The starting design is a 67-residue helical minibinder set against a bacterial target, the anaerobic ribonucleoside-triphosphate reductase-activating protein. All structures and binding outcomes here come from computation, and none has been measured.

Target sequence: MNFHQYYPIDVVNGPGTRCVLFVSGCVHECRGCYNKSTWRLDSGKHFTQEDEDRIIADLQNTVIPRQGLTLSGGDPLHPQNLSAVRQLLLRVQAQCPGKDVWMWTGYTLGELSAEQQEVTALINVLVDGKFVQELKDPSLIWRGSGNQVIHYLR

Starting binder sequence: GPWDPVYDRYRARAESTPKEDLPVLLRQARSLLRSARRSVAKANKEQGAELERMRNAVLEYIKERMQ

Backbone model:
Amino acid sequence: MNFHQYYPIDVVNGPGTRCVLFVSGCVHECRGCYNKSTWRLDSGKHFTQEDEDRIIADLQNTVIPRQGLTLSGGDPLHPQNLSAVRQLLLRVQAQCPGKDVWMWTGYTLGELSAEQQEVTALINVLVDGKFVQELKDPSLIWRGSGNQVIHYLR
Amino acid sequence: GPWDPVYDRYRARAESTPKEDLPVLLRQARSLLRSARRSVAKANKEQGAELERMRNAVLEYIKERMQ
Repeated sequence: MNFHQYYPIDVVNGPGTRCVLFVSGCVHECRGCYNKSTWRLDSGKHFTQEDEDRIIADLQNTVIPRQGLTLSGGDPLHPQNLSAVRQLLLRVQAQCPGKDVWMWTGYTLGELSAEQQEVTALINVLVDGKFVQELKDPSLIWRGSGNQVIHYLR
Repeated sequence: GPWDPVYDRYRARAESTPKEDLPVLLRQARSLLRSARRSVAKANKEQGAELERMRNAVLEYIKERMQ
């Protein structure tokens, strides 16, 4: 798996203070999408064990505690990202109790494969749906267009 | 400090936001940063105060852009 950006502290990609990982790779090719540079799976940097260890350490930080982890960017549920995302989320569950996980995906909840559902079983909130320019609404919280839904899974 | 990158992202967002949408950005920033400050201040009073200063700078910048 590759990623474009990791923000150790953020307040704009979900509630509270968060660690935010922007992964690479997207199959949706949305017209007007803000993250076109993340569509290529080979874009960005390779996500290593060291990167994973850093995220876990940042989530455990008591000096500036984070509420949780946000996964966004391209698509965390892209089939080629699932193994690395699942591994990260299992570590978060085991080593970061009390931290939530928010995820953005261009898929819709009803179309997820069994393998994708194994990943969403490990998260708290899924914001689903691709950006649709004709439904753009700047007043929506956490969403870019009216077709997107916030699902509180846990 | 740890909040400087957050300020930079909000400033860039405000600069790329159409003027008619800045009131929405201001409302969202006010709410989100207040919530984040409250959470941080519970665990770290000094970092909560630094976040509050960054919050005020963000809100002031957006308001100036609205004029």

The binder lies mostly across target loops. In its first helix, Trp3 rests against the target's Ile9, Thr17 and Ile64, and Tyr10 against the target's Val12. The binder's Arg9 leans on the target's Tyr7, hydrogen-bonds to the Ile9 backbone and forms a salt bridge with Asp10. The second helix runs from the target's Pro138 and Trp142, past Val11, to Ile64 and Pro65. The binder's Pro2, Val40 and Gln47 also gather around that Ile64.

## Variant 1: Gln47Lys

Gln47, in the binder's third helix, lies against the target's Ile64. Does Gln47Lys weaken binding?

Prediction: Yes, severely. The variant has no reliable modelled placement on the target. Lysine brings a positive charge, which may be poorly tolerated beside a hydrophobic isoleucine.

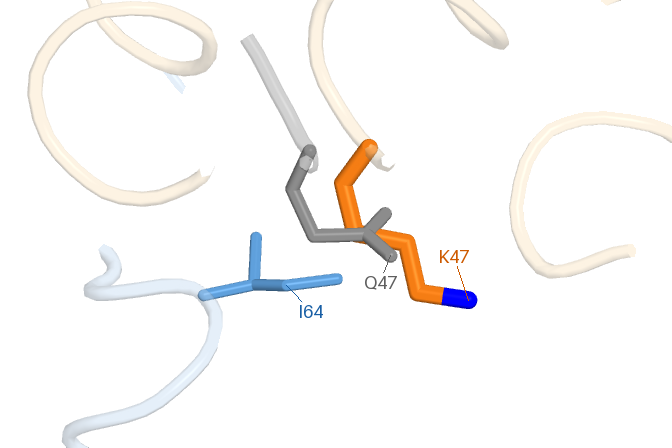
Gln47Lys beside the target's Ile64, with the old side chain gray, the new one orange and target residues blue. Here and below, any dashes link polar atoms that lie close in one sampled model; some don't hold up in repeat predictions, and the text doesn't count them.

## Variant 2: Pro2Phe

Pro2, in the binder's opening loop, also touches the target's Ile64. Is Pro2Phe beneficial, detrimental or neutral?

Prediction: Strongly detrimental. How the chains fit together becomes uncertain. Phenylalanine is hydrophobic, but it is bulkier and lacks proline's backbone constraint, and either difference could upset this corner.

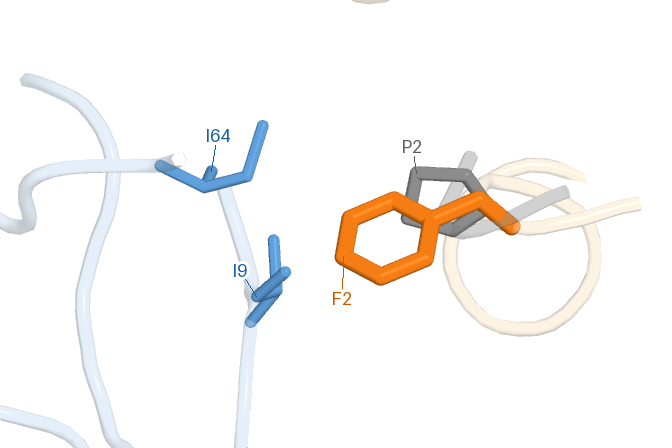
Pro2Phe with the target's Ile9 and Ile64.

## Variant 3: Gln28Tyr

Gln28, in the binder's second helix, only grazes the target loop from Pro138 to Ile141. How does Gln28Tyr affect the bound state?

Prediction: It is destabilised. Tyrosine hydrogen-bonds to the backbone of the target's Ser139 and presses against Ser139 and Ile141, while the binder's Val40 loses the target's Ile64. The local gains bring no overall benefit, perhaps because this loop edge suits a flexible, polar side chain.

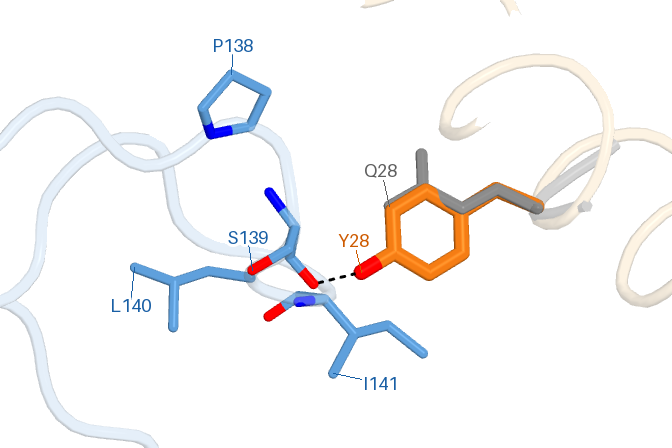
Gln28Tyr with the target's Pro138, Ser139, Leu140 and Ile141.

## Variant 4: Ala36Glu

Ala36, in the binder's second helix, sits against the target's Val11. Does Ala36Glu weaken binding?

Prediction: Yes, greatly. No dependable bound arrangement emerges. The site probably has little room beyond alanine's methyl group, and burying a charge would add to the cost.

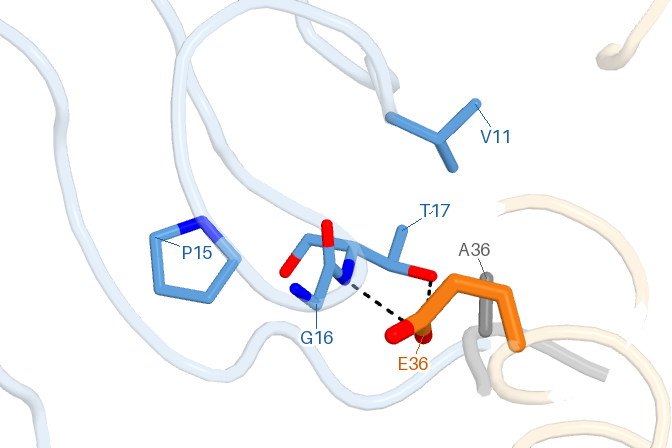
Ala36Glu with the target's Val11, Pro15, Gly16 and Thr17.

## Variant 5: Gln28Met

The binder's Gln28 skims the target's Pro138 to Ile141. Which label suits Gln28Met: beneficial, detrimental or neutral?

Prediction: Detrimental. Methionine makes only a faint contact with the target's Pro138, and the binder's Val40 again parts from the target's Ile64. Methionine keeps glutamine's flexibility, so the missing polar amide may be what matters.

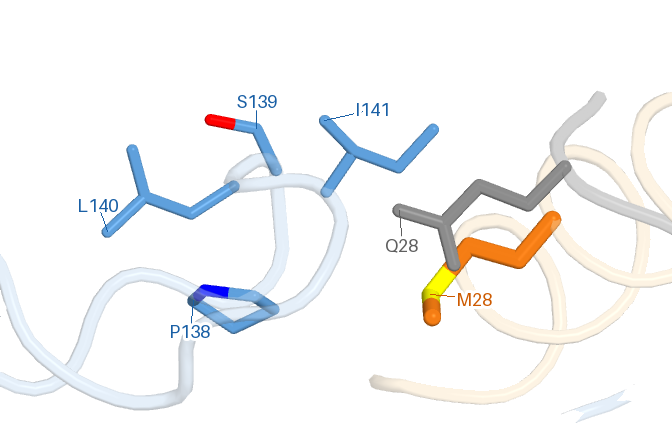
Gln28Met with the target's Pro138, Ser139, Leu140 and Ile141.

## Variant 6: Asn44Gln

Asn44, in the loop after the binder's second helix, hydrogen-bonds to the backbone of the target's Val63. What does Asn44Gln do to the bound state?

Prediction: It destabilises it. The hydrogen bond gives way to a glancing contact, and the binder's Val40 comes off the target's Ile64. One extra methylene probably carries the amide out of bonding position.

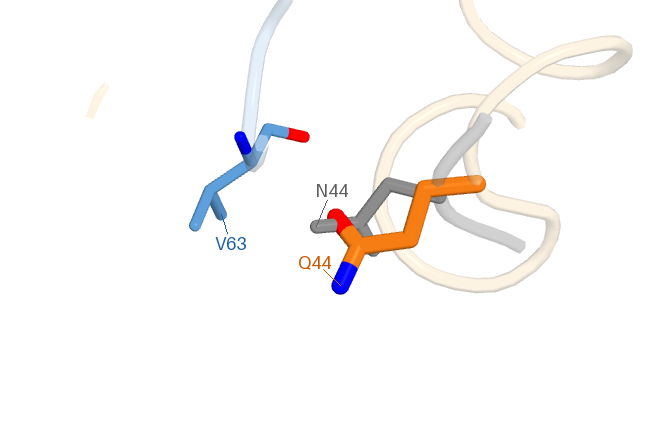
Asn44Gln beside the target's Val63.

## Variant 7: Asp21Ile

Asp21, early in the binder's second helix, rests on the target's Pro138. Does Asp21Ile weaken binding?

Prediction: Yes, by a wide margin. The binder's position can no longer be modelled with confidence. Aspartate often stabilises a helix's first turn and is comfortable in water, so a branched hydrophobic replacement may harm the binder's own shape.

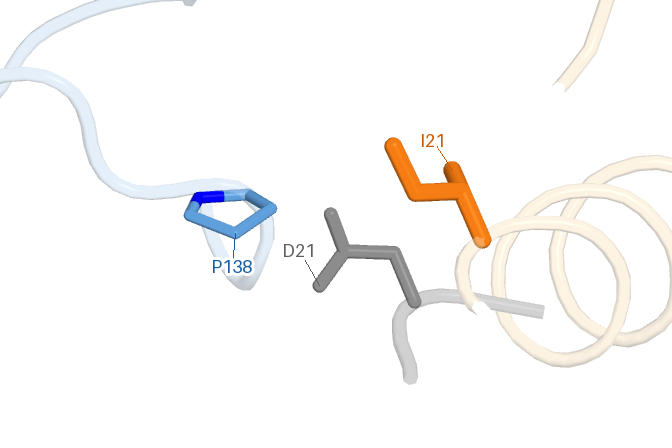
Asp21Ile beside the target's Pro138.

## Variant 8: Val24Ile

Val24, in the binder's second helix, just brushes the target's Pro138 and Ser139. Would Val24Ile count as beneficial, detrimental or neutral?

Prediction: Neutral. Isoleucine meets both target residues more fully, but the added carbon seems to contribute little at this edge of the interface. The edit is not kept.

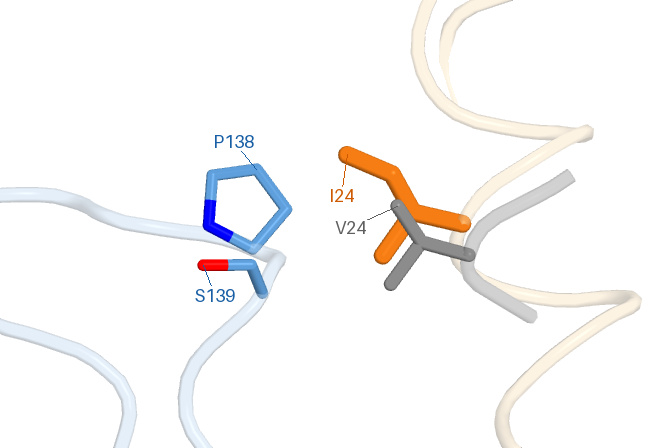
Val24Ile with the target's Pro138 and Ser139.

## Variant 9: Gln28Leu

The binder's Gln28 has only light contact with the target's Pro138 to Ile141. How does the bound state respond to Gln28Leu?

Prediction: It is greatly destabilised, with no trustworthy placement of the binder. Like tyrosine and methionine, leucine is more hydrophobic than glutamine, suggesting a preference for polarity here. The contacts do not explain why leucine fares worst.

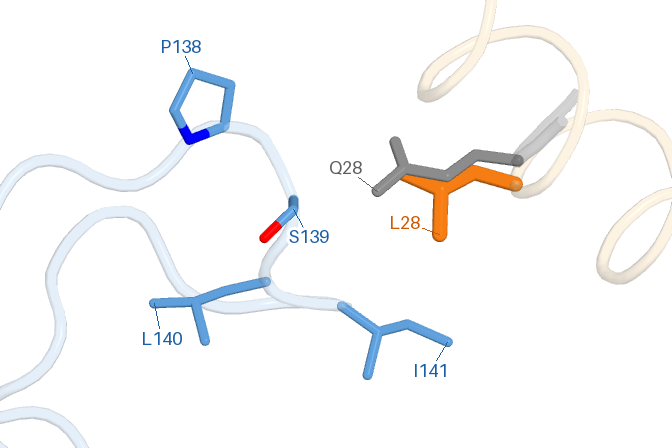
Gln28Leu with the target's Pro138, Ser139, Leu140 and Ile141.

## Variant 10: Ala36Leu

The binder's Ala36 touches the target's hydrophobic Val11. Does Ala36Leu weaken binding?

Prediction: Yes, sharply. The modelled complex has no settled arrangement. Uncharged leucine fares as poorly as glutamate, which points to size as the shared problem.

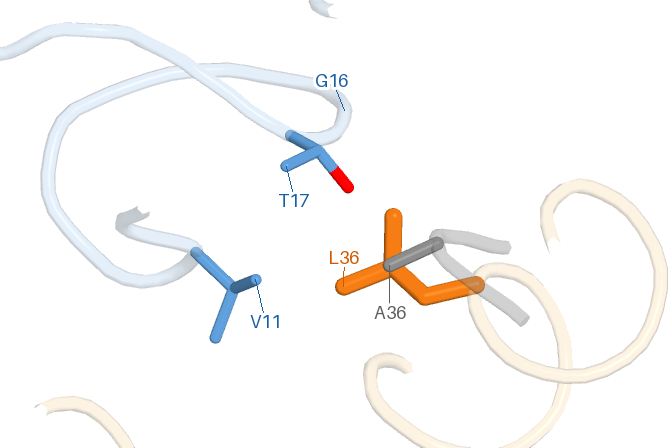
Ala36Leu with the target's Val11, Gly16 and Thr17.

## Variant 11: Ser35Glu

Ser35, in the binder's second helix, has no lasting contact with the target. Is Ser35Glu beneficial, detrimental or neutral?

Prediction: Beneficial, and this variant becomes the best design so far. Glutamate stays clear of the target too, so contacts do not explain the gain. It may steady the helix, being a better helix former than serine and a turn from the binder's Arg38. The binder's Val40 loses the target's Ile64 here as well, so that loss alone need not be harmful.

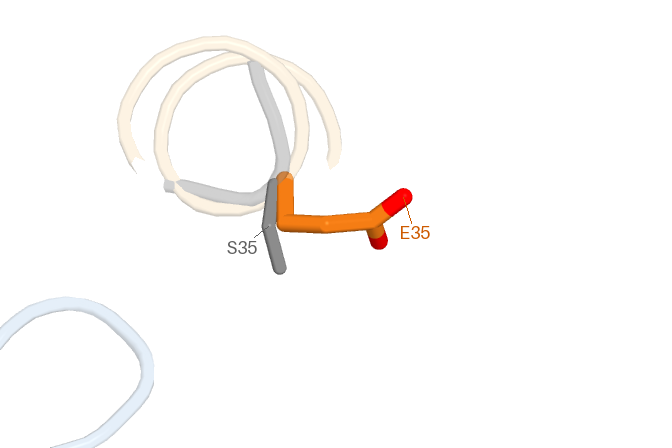
Ser35Glu, with no target residue near enough to draw.

## Variant 12: Leu32Asn

In the design now carrying Glu35, Leu32 of the second helix lies against the target's Trp142. What is the impact of Leu32Asn on the bound state?

Prediction: It is destabilised. Asparagine only grazes the target's Val11 and Trp142. A shorter, polar side chain is probably a poor substitute for leucine against an aromatic ring.

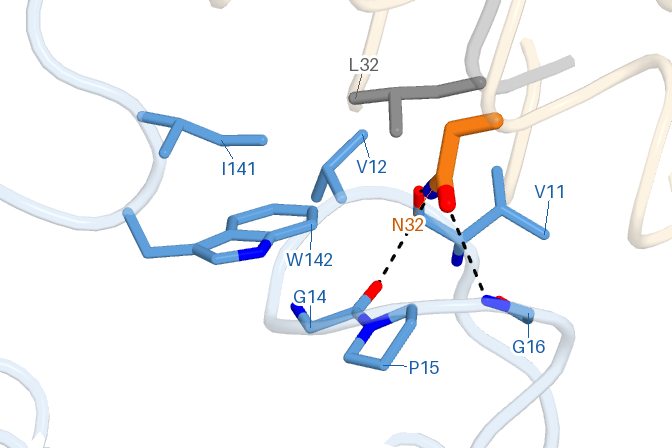
Leu32Asn with the target's Val11, Val12, Gly14, Pro15, Gly16, Ile141 and Trp142.

## Variant 13: Gly1Ser

Gly1, at the tip of the binder's opening loop, makes no consistent target contact. Does Gly1Ser weaken binding?

Prediction: No, it strengthens it, and Ser1 joins Glu35 in the best design so far. Serine gains no regular contact, leaving the improvement unexplained by the interface. It might make the end of the chain less floppy.

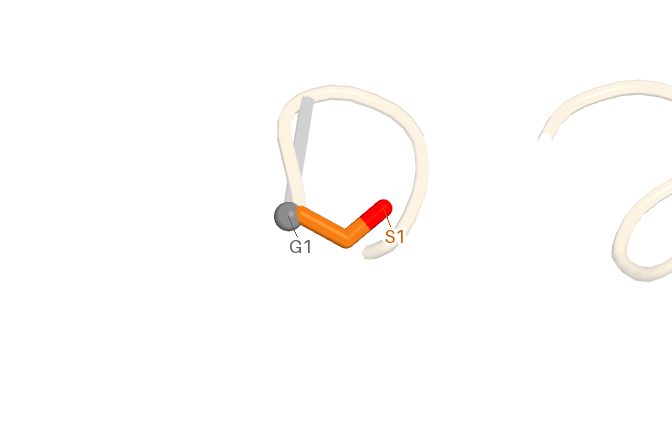
Gly1Ser, with no target residue within drawing range.

## Variant 14: Leu32Asn

With Ser1 and Glu35 in place, the binder's Leu32 still meets the target's Trp142. Is Leu32Asn beneficial, detrimental or neutral in this setting?

Prediction: Detrimental. Asparagine again barely reaches the target's Val11 and Trp142. The repeat supports the idea that this patch prefers a hydrophobic partner.

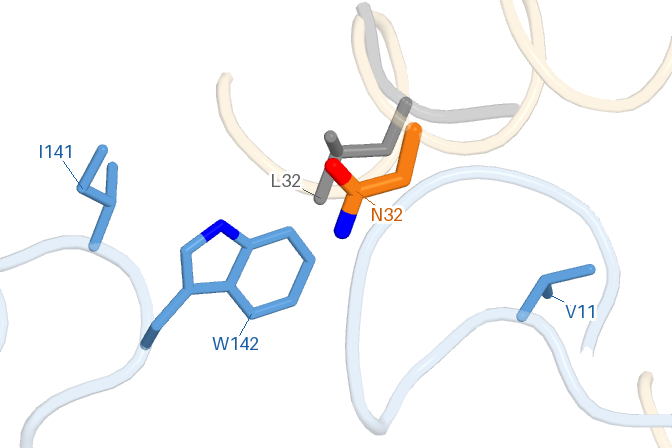
Leu32Asn with the target's Val11, Ile141 and Trp142.

## Variant 15: Ala36Leu

In the best design so far, the binder's Ala36 sits against the target's Gly16. How does Ala36Leu affect the bound state here?

Prediction: It is heavily destabilised, and the binder's placement is again uncertain. Glycine has no side chain, so the helix is approaching the target's backbone, which likely leaves no space for leucine.

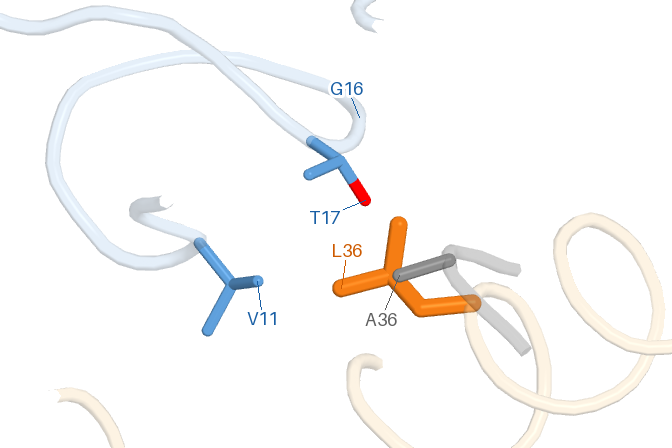
Ala36Leu with the target's Val11, Gly16 and Thr17.

## Variant 16: Ala43Ser

Ala43, at the end of the binder's second helix, rests against the target's Pro65. Does Ala43Ser weaken binding?

Prediction: Yes, it does. Serine keeps the contact, so a lost neighbour is not the explanation. Its hydroxyl may suit the nonpolar proline ring less well, and serine is also less inclined to form a helix.

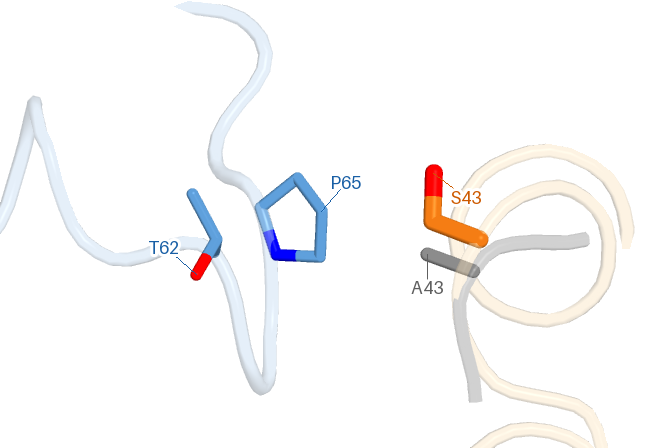
Ala43Ser with the target's Thr62 and Pro65.

## Variant 17: Ser39Gln

Ser39, in the binder's second helix, has no regular partner on the target. Which describes Ser39Gln: beneficial, detrimental or neutral?

Prediction: Beneficial, so Gln39 is carried forward with Ser1 and Glu35. The new side chain hydrogen-bonds to the target's Gln67. Its greater length probably bridges a gap that serine cannot span.

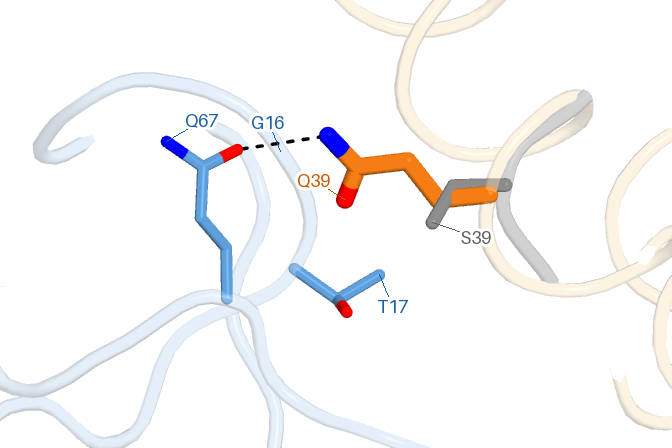
Ser39Gln with the target's Gly16, Thr17 and Gln67.

## Variant 18: Ala36Gln

The binder's Ala36, a turn from the new Gln39, still touches the target's Gly16. What does Ala36Gln do to the bound state?

Prediction: It destabilises it greatly. Glutamine lies against the target's Gly16 and Thr17 and hydrogen-bonds to Thr17, including its backbone. However, the binder's Gln39 loses its bond to the target's Gln67. As with glutamate and leucine, extra bulk probably disturbs a close fit, and the new bonds do not make up for it.

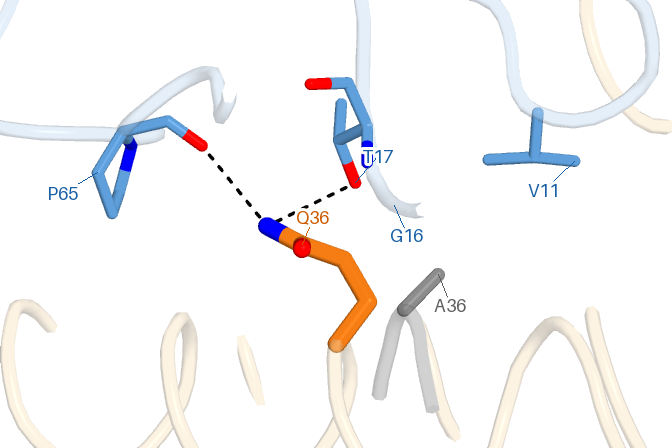
Ala36Gln with the target's Val11, Gly16, Thr17 and Pro65.

## Variant 19: Val6Tyr

Val6, in the binder's first helix, nestles against the target's Ile9 and Val11. Does Val6Tyr weaken binding?

Prediction: Yes, drastically. No convincing bound arrangement is found. Tyrosine's ring is probably too large for a hydrophobic niche that accommodates valine.

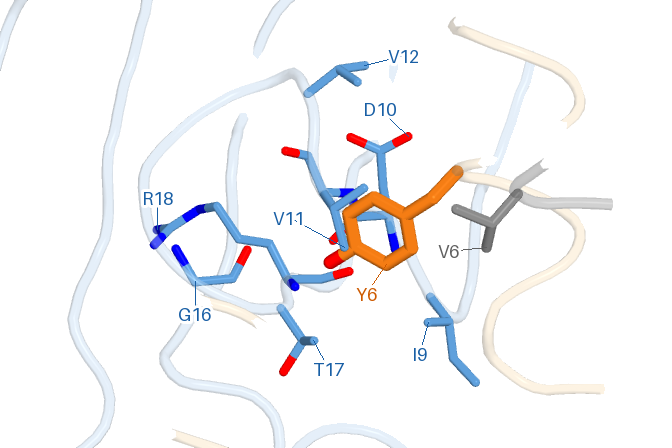
Val6Tyr laid onto the earlier design's pose, with the target's Ile9, Asp10, Val11, Val12, Gly16, Thr17 and Arg18.

## The resulting design

The best design overall is variant 17, combining Ser35Glu, Gly1Ser and Ser39Gln. It is predicted to bind far better than the starting design, and its interface is modelled with confidence.

Final binder sequence: SPWDPVYDRYRARAESTPKEDLPVLLRQARSLLREARRQVAKANKEQGAELERMRNAVLEYIKERMQ

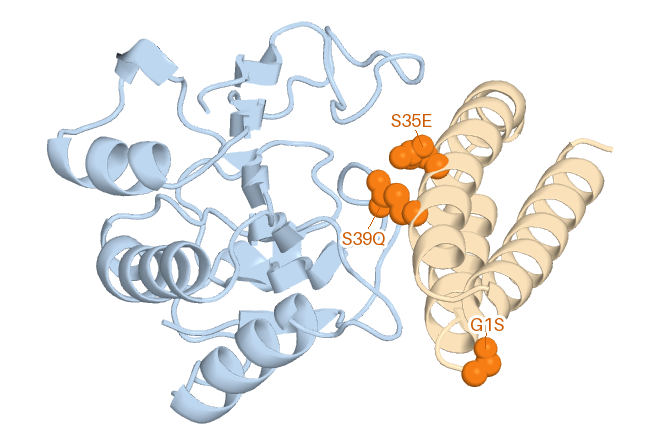
The whole final complex, with the target pale blue, the binder pale orange and side chains that differ from the start as orange spheres.

## What this target wants from a binder

The predictions favor compact hydrophobic side chains against the target's loops: the binder's Pro2 at Ile64, Val6 at Ile9 and Val11, Ala36 at Gly16, and Ala43 at Pro65. Position 36 appears especially tight, since every larger residue tried there brings a large predicted loss. The binder's Trp3, Arg9, Tyr10 and Leu33 also carry the modelled interface along the target's Tyr7 to Thr17, though no variant tests them. Leucine is preferred to asparagine at binder position 32, even though its contact with the target's Trp142 is not among the final design's steady ones.

Favored polar contacts need the appropriate reach: glutamine at binder position 39 for the target's Gln67, and asparagine at 44 for the Val63 backbone. The predictions also favor keeping the binder's Gln47 beside the target's Ile64, and its Asp21 and Gln28 near the Pro138 loop, while position 24 accepts valine or isoleucine. Away from the target, they favor Ser1 and Glu35, possibly through effects on the binder's own shape.

The edits to avoid, by these predictions, add bulk at binder positions 2, 6 or 36, hydrophobic residues at 21 or 28, polar ones at 32 or 43, or lysine at 47. Extra contacts are no guarantee of better predicted binding, as Gln28Tyr and Ala36Gln both show.